# Mutating a minibinder against nucleoside diphosphate kinase

Target, nucleoside diphosphate kinase: MSEQTLIVLKPDSVERNLIGEILSRFEKSNFKIIKLQKMNYTKEMAEEFYSAHKEKPFFGELVSYITSGPVVAAVLEGENVVAKTREINGETDPKKAEKGSIRGDFGIDITSNTIHASDSPQSFEKEVKVVFP

Starting minibinder: SRARLEALLPELREILAELERMREEGRQPSEEKTEEVAAVVRLLEAEDLPPGERERRRAAVEEMESMFGADEARELIELIQ

The predicted pose of the binder on its target:
């Protein structure tokens, strides 16, 4: 009942004016939006968000992309919300995602796949502290 | 940035092997792994690479194709080009 997850509408979906469409799908699934903000990641926030990848050769690109424009972050609450949010988003590669899912309806390709969601409750606990400190 | 592209080959091999394993297990890739792939693809799409760096990018793409087979590798190759 009190399970929570983080979603981040990535810069590509915000630039394409998809905020309302995406958020409405989660509310229609009977999830409650507990926290919501439109924000820009600072470099420091992005480096912390991706800190597990700090030593990877692609770390700078992870940071650069998420800081490239405004995002919308939200905490959703609901039964099995971590798994159900990932189902609503669809397969992470939009070219393979089913129609009716967010990525199937709006995604472009793996580099413009609309939305981030926490992989697990453990990932949520780490990510939410960065985004909603 | 150019040195990072050359260092990407070992990471790309690890990422692609993990994706193959997830597919064989019937699992879709995690959000984390997908973001790693996306970051690597964006780096490989850099259009300003000198000719030597383009050859290294081509080699990385060819290794990806050899690891994954035709369909998945072709999709990722198309993203790079």
């Amino acid at each position: 009942m009190s399970e929570q997850t983080l979603i981040v509408l990535k810069p590509d979906s915000v630039e394409r004016n998809l905020i309302g469409e995406i958020l409405s799908r989660f509310e229609k699934s009977n999830f409650k939006i507990i926290k919501l903000q439109k924000m820009n990641y600072t470099k420091e926030m992005a480096e912390e968000f991706y800190s597990a990848h700090k030593e990877k050769p692609f770390f700078g690109e992870l940071v650069s992309y998420i800081t490239s424009g405004p995002v919308v972050a939200a905490v959703l609450e609901g039964e099995n919300v971590v798994a159900k949010t990932r189902e609503i988003n669809g397969e992470t590669d939009p070219k393979k995602a089913e129609k009716g899912s967010i990525r199937g309806d709006f995604g472009i390709d793996i580099t413009s796949n609309t939305i981030h969601a926490s992989d697990s409750p453990q990932s949520f606990e780490k990510e939410v502290k960065v985004v909603f400190p | 940035s150019r040195a990072r592209l050359e260092a990407l080959l070992p990471e790309l091999r690890e990422i692609l092997a993990e994706l193959e394993r997830m597919r064989e297990e019937g699992r879709q890739p995690s959000e984390e792994k997908t973001e790693e792939v996306a970051a690597v693809v964006r780096l490989l799409e850099a259009e300003d690479l000198p000719p030597g760096e383009r050859e290294r990018r081509r080699a990385a793409v060819e290794e990806m194709e050899s690891m994954f087979g035709a369909d998945e590798a072709r999709e990722l190759i198309e993203l790079i080009q």

All structures and binding effects here were computed, not measured, and may be mistaken.

## Mutant 1: E14R

Glu14, in the binder's first helix, only grazed the target's Lys56. The mutation was predicted to be neutral, so the starting sequence remained the working design. Arg14 put a positive charge near that lysine, while the binder's Glu65 gained a salt bridge to target Lys95, which may have compensated.

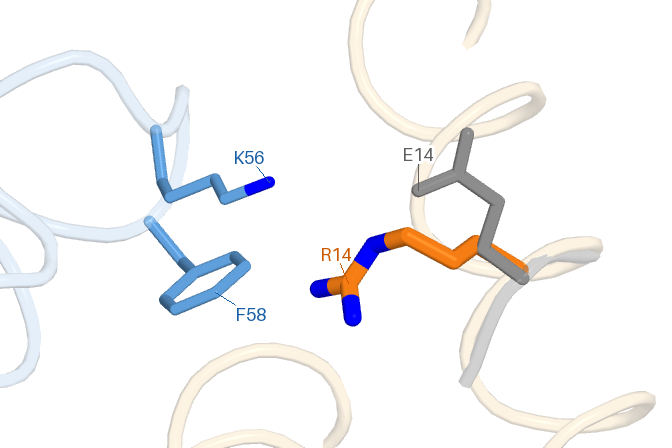
E14R beside Lys56 and Phe58, with the old side chain gray, the new one orange and target residues blue. Only one of the repeated predictions is pictured each time, with dashes for its possible hydrogen bonds; the text goes by what most predictions agree on, which may be fewer bonds.

## Mutant 2: I15F, A39E, R42Q and E72D

In helix 2, Ala39 rested against the target's Phe58, Glu61 and Leu62, while Arg42 lay along Glu61, Tyr65 and Thr111 and hydrogen-bonded to the Thr111 backbone. Ile15 and Glu72 made only glancing contacts. The calculation strongly disfavored this mutant and found no reliable binding pose. Putting a glutamate beside target Glu61 while removing a nearby positive charge was a plausible cause, though untested alone.

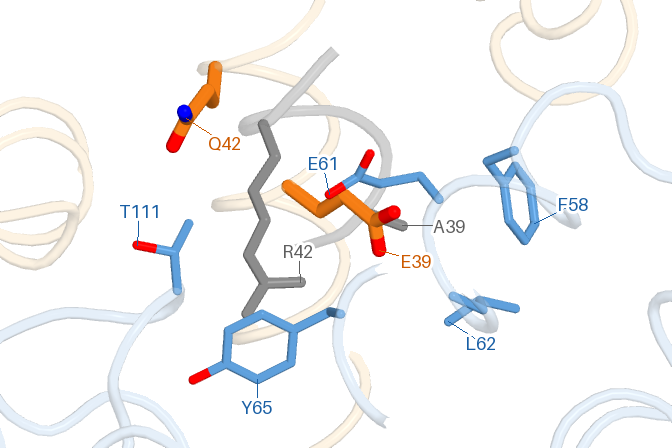
R42Q and A39E overlaid near target Phe58, Glu61, Leu62, Tyr65 and Thr111.

## Mutant 3: E36S

The binder's Glu36 hydrogen-bonded to target His53 and leaned on both His53 and Phe58. Serine was predicted to be highly deleterious, leaving the pose uncertain. It was probably too short to reach the histidine or cover the phenylalanine ring.

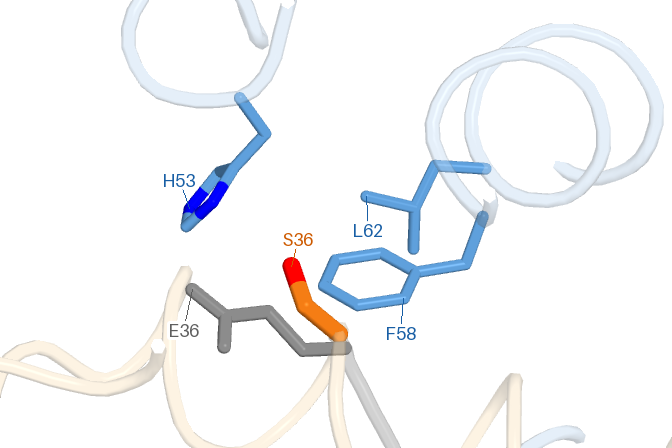
E36S with target His53, Phe58 and Leu62.

## Mutant 4: R4L, L8N, Q28E and A38I

Leu8 contacted the target's Pro57, which Arg4 merely brushed. Ala38 sat against target Thr111, and the loop residue Gln28 skimmed Arg86 and Gly90 through Thr92. Together, the mutations were heavily disfavored by the calculation, and no dependable complex emerged. Crowding at position 38 or a lost hydrophobic contact at position 8 could have contributed.

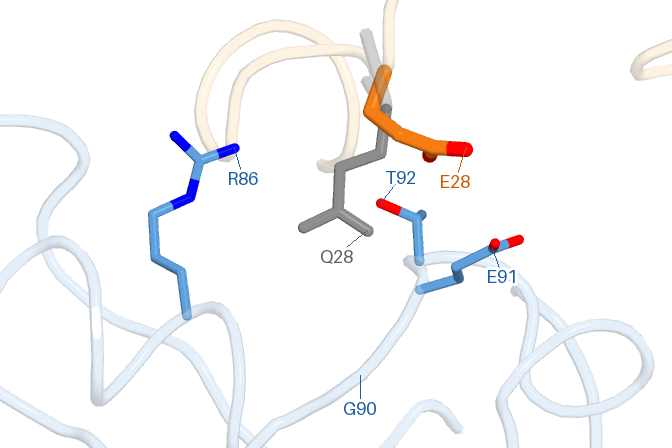
Q28E near target Arg86, Gly90, Glu91 and Thr92.

## Mutant 5: D71Y

Asp71, in the binder's fourth helix, had no lasting contact with the target. Tyrosine was predicted to be beneficial, and this mutant became the working design. Tyr71 made no lasting contact either, so the modelled contacts did not explain the gain.

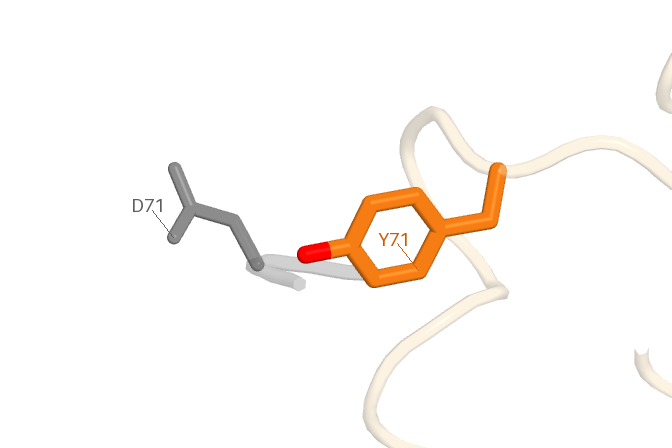
D71Y in an overlay of the two binders, with no target residue close enough to draw.

## Mutant 6: E35Q

Glu35, in helix 2, formed a salt bridge with the target's Lys10 and hydrogen bonds with Tyr50 and His116. The calculation sharply disfavored glutamine and could not place the binder with confidence. Glutamine has nearly the same shape and can still hydrogen-bond, so the negative charge facing Lys10 was probably what mattered.

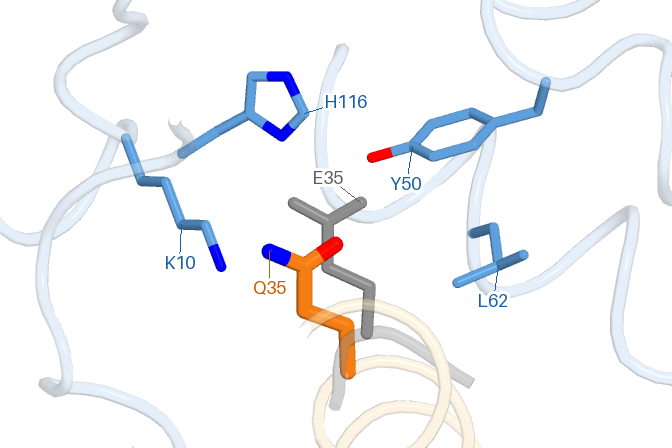
E35Q among target Lys10, Tyr50, Leu62 and His116.

## Mutant 7: E31D

The binder's Glu31 formed salt bridges with target Arg86 and Arg103, and met Asp119 through packing and a backbone hydrogen bond. Shortening it made little predicted difference, and the working design kept glutamate. Asp31 held both salt bridges and added a hydrogen bond to the target's Ala117 backbone, perhaps offset by its proximity to the like-charged Asp119.

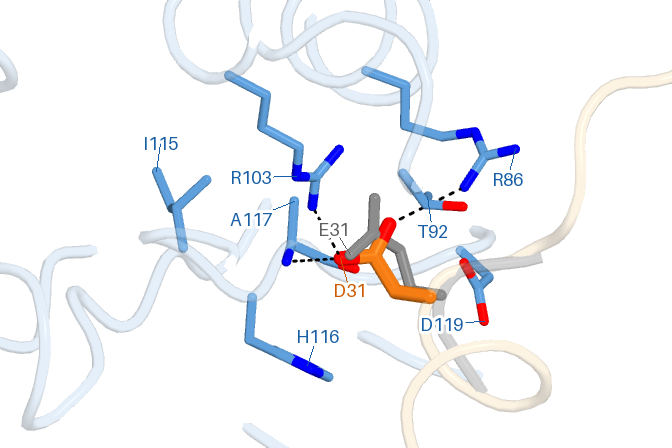
E31D with target Arg86, Arg103, Ala117 and Asp119.

## Mutant 8: A7E, E36R, A38V and R42K

Ala7 lay at the fringe of the target's Pro57. Glu36 engaged target His53 and Phe58, Ala38 touched Thr111, and Arg42 spanned Glu61, Tyr65 and Thr111. This combination was predicted to be severely deleterious, with no trustworthy pose. Losing Glu36 might have been enough, given E36S, but the four effects could not be separated.

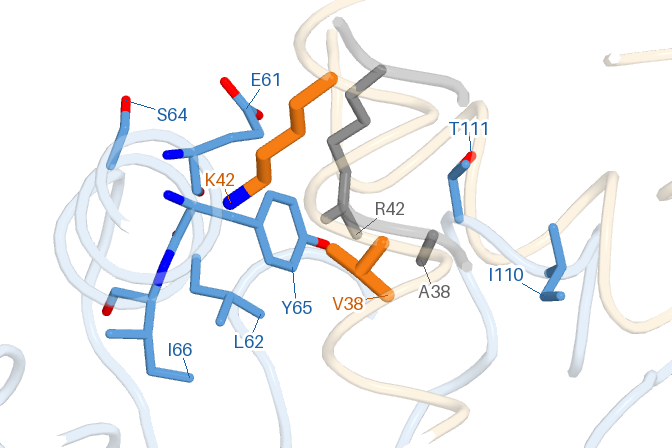
R42K and A38V overlaid near target Glu61, Tyr65, Ile110 and Thr111.

## Mutant 9: E31Y, A38I, A39S and G69L

Glu31 paired with the target's two arginines, Ala38 met Thr111, and Ala39 nestled against Phe58, Glu61 and Leu62. Gly69, in a binder loop, made no persistent contact. The set was strongly disfavored by the calculation, and its binding mode was unresolved. Larger or more polar residues may have fitted the alanine sites poorly, although no single mutation could be blamed.

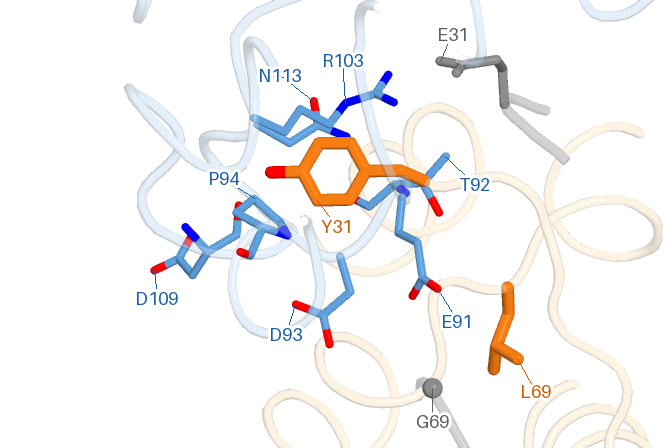
E31Y and G69L overlaid near target Glu91 through Pro94, Arg103 and Asp109.

## Mutant 10: R4L, P10A, E24R and L79R

None of these four binder residues touched the target consistently in the working design. The calculation favored the mutant, and all four mutations were carried forward. The pose shifted: the binder's Ala7 settled on target Pro57, and Glu31 traded its Arg86 salt bridge for packing and a hydrogen bond to the Ala117 backbone. Of the new residues, only Leu4 reached the target, just brushing Pro57. The benefit may have been indirect, perhaps from alanine suiting helix 1 better than proline.

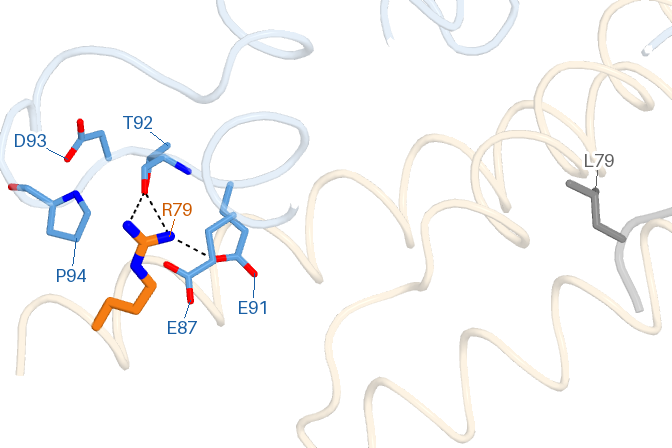
L79R in an overlay of the two binders, with target Glu87 and Glu91 through Pro94.

## Mutant 11: E31Y

Glu31 now lay against the target's Arg86, Ala117 and Asp119 and kept its salt bridge with Arg103. Tyrosine, this time introduced alone, was predicted to be highly beneficial and entered the working design. Tyr31 gave up the salt bridge but packed against Arg86, His116, Ala117 and Asp119, retaining the backbone hydrogen bond to Asp119. The binder's Tyr71 also came to rest on target Thr92 and Asp93. A broad, uncharged ring probably filled the site better than either acid, a benefit that the accompanying mutations or different background of mutant 9 may have hidden.

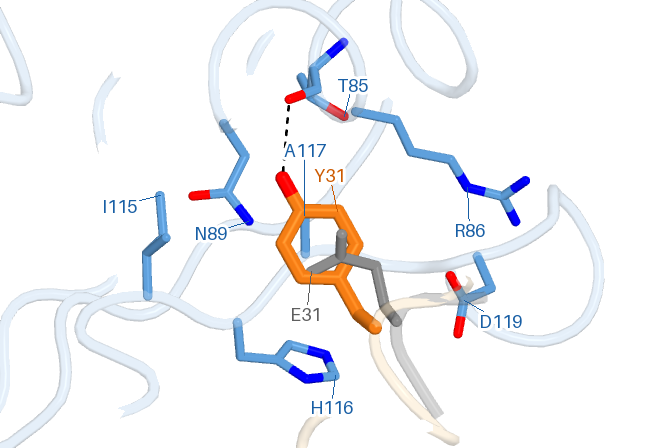
E31Y with target Arg86, His116, Ala117 and Asp119.

## Mutant 12: V40F

The binder's Val40 pressed against target Phe58. Phenylalanine was heavily disfavored by the calculation, which yielded no convincing pose. There was probably too little room between helix 2 and the target for a second ring.

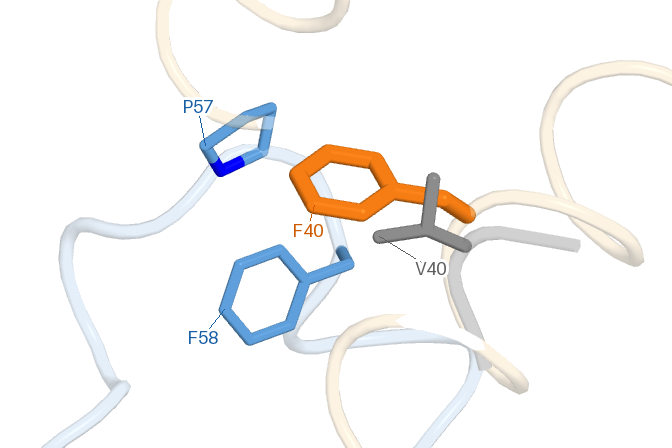
V40F beside target Pro57 and Phe58.

## Mutant 13: Q28E, Y31E, E45M and R79L

Gln28 and Tyr31 both packed on the target's Arg86, while Glu45 grazed Thr111. In the current model, Arg79 formed a salt bridge with target Asp109, lay on Ile110 and hydrogen-bonded to Thr111. The mutant was predicted to be very deleterious. Glu31 regained the Arg103 salt bridge but lost most of the ring's packing, Glu28 approached the like-charged target Glu91, and neither Met45 nor Leu79 held a contact. Undoing E31Y likely explained part of the loss.

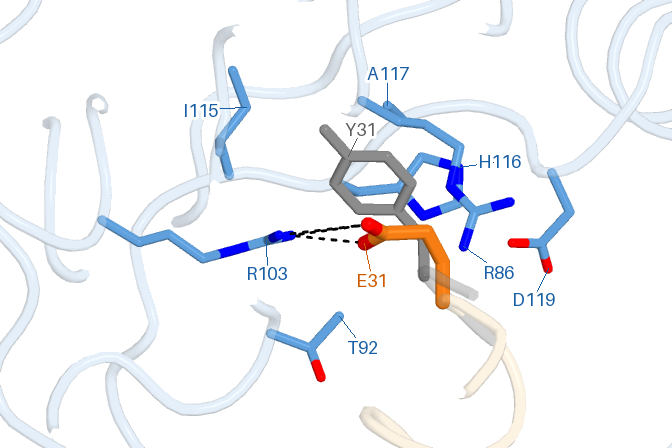
Y31E with target Arg86, Arg103, His116, Ala117 and Asp119.

## Mutant 14: Q28E, E32A, E36R and R42E

Glu32 and Glu36 both hydrogen-bonded to the target's His53, Gln28 touched Arg86, and Arg42 now formed a salt bridge with Glu61. The calculation strongly disfavored these mutations and settled on no reliable pose. Removing both histidine partners and turning an attraction to Glu61 into repulsion were likely contributors.

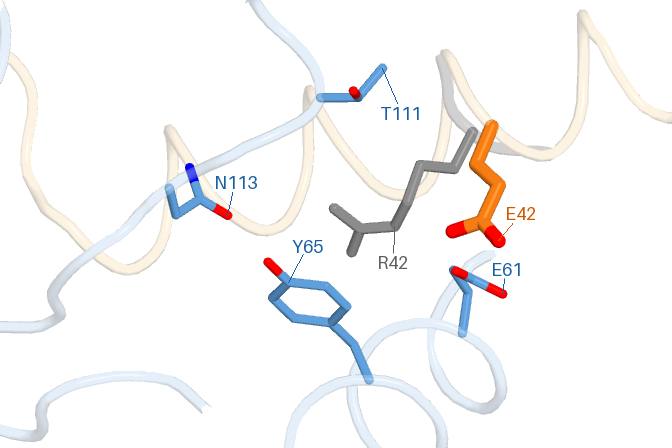
R42E overlaid near target Glu61, Tyr65, Thr111 and Asn113.

## Mutant 15: E45K

The binder's Glu45 made only marginal contact with target Thr111. Reversing its charge was predicted to be highly deleterious. Lys45 had no stable target contact, and farther away the binder's Pro29 and Tyr71 both lost their packing on target Thr92. The local contacts did not account for so large an effect.

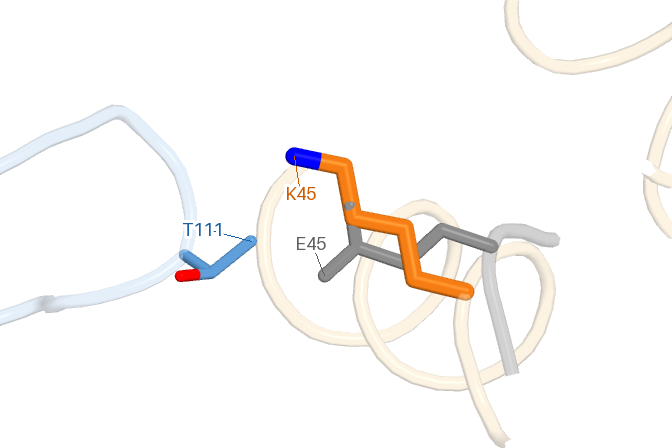
E45K near target Thr111.

## Mutant 16: V41I

Val41, in helix 2, packed against the target's Ile110 and Thr111. Isoleucine was strongly disfavored by the calculation. It kept both contacts, but the binder's Tyr71 lost its hold on target Thr92, Asp93 and Pro94. The extra carbon may have nudged the binder enough to lift that ring away.

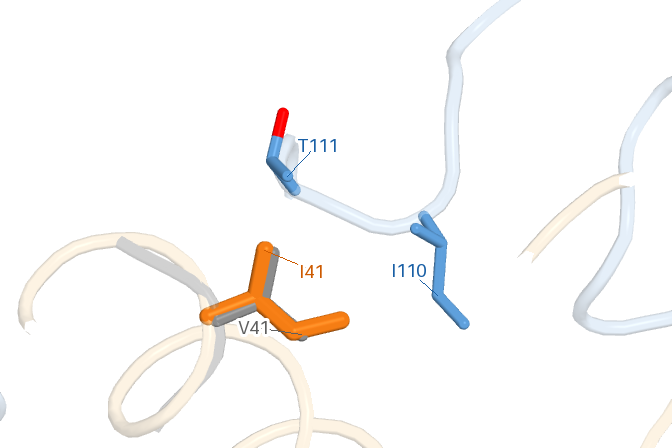
V41I against target Ile110 and Thr111.

## The resulting design

The best design was mutant 11, carrying R4L, P10A, E24R, E31Y, D71Y and L79R. The calculation favored it greatly over the start and modelled its interface with confidence.

Final sequence: SRALLEALLAELREILAELERMRREGRQPSYEKTEEVAAVVRLLEAEDLPPGERERRRAAVEEMESMFGAYEARELIERIQ

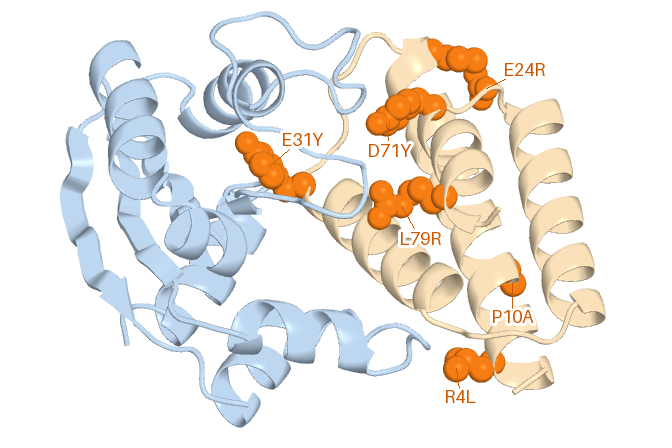
The final complex, with the target pale blue, the binder pale orange and the mutated side chains as orange spheres.

## What this target wants from a binder

The predictions favor an interface carried by helix 2, with glutamate at binder position 35 to pair with target Lys10 and at position 36 to engage His53 and Phe58. At position 31 they prefer tyrosine, spread across target Arg86, His116, Ala117 and Asp119, over either acid.

They also favor compact valines at positions 40 and 41, facing target Phe58 and Ile110 respectively. Keeping Glu32, Ala38, Ala39 and Arg42 fits the modelled contacts, although these were only mutated in groups. Helix 4 adds support through Tyr71, on target Thr92 through Pro94, and Arg79, paired with Asp109; only the tyrosine was tested alone.

The calculations argue against neutralizing Glu35, shortening Glu36, enlarging either valine or putting lysine at position 45. Even one added carbon, or a charge reversal at the interface's edge, carried a large predicted cost.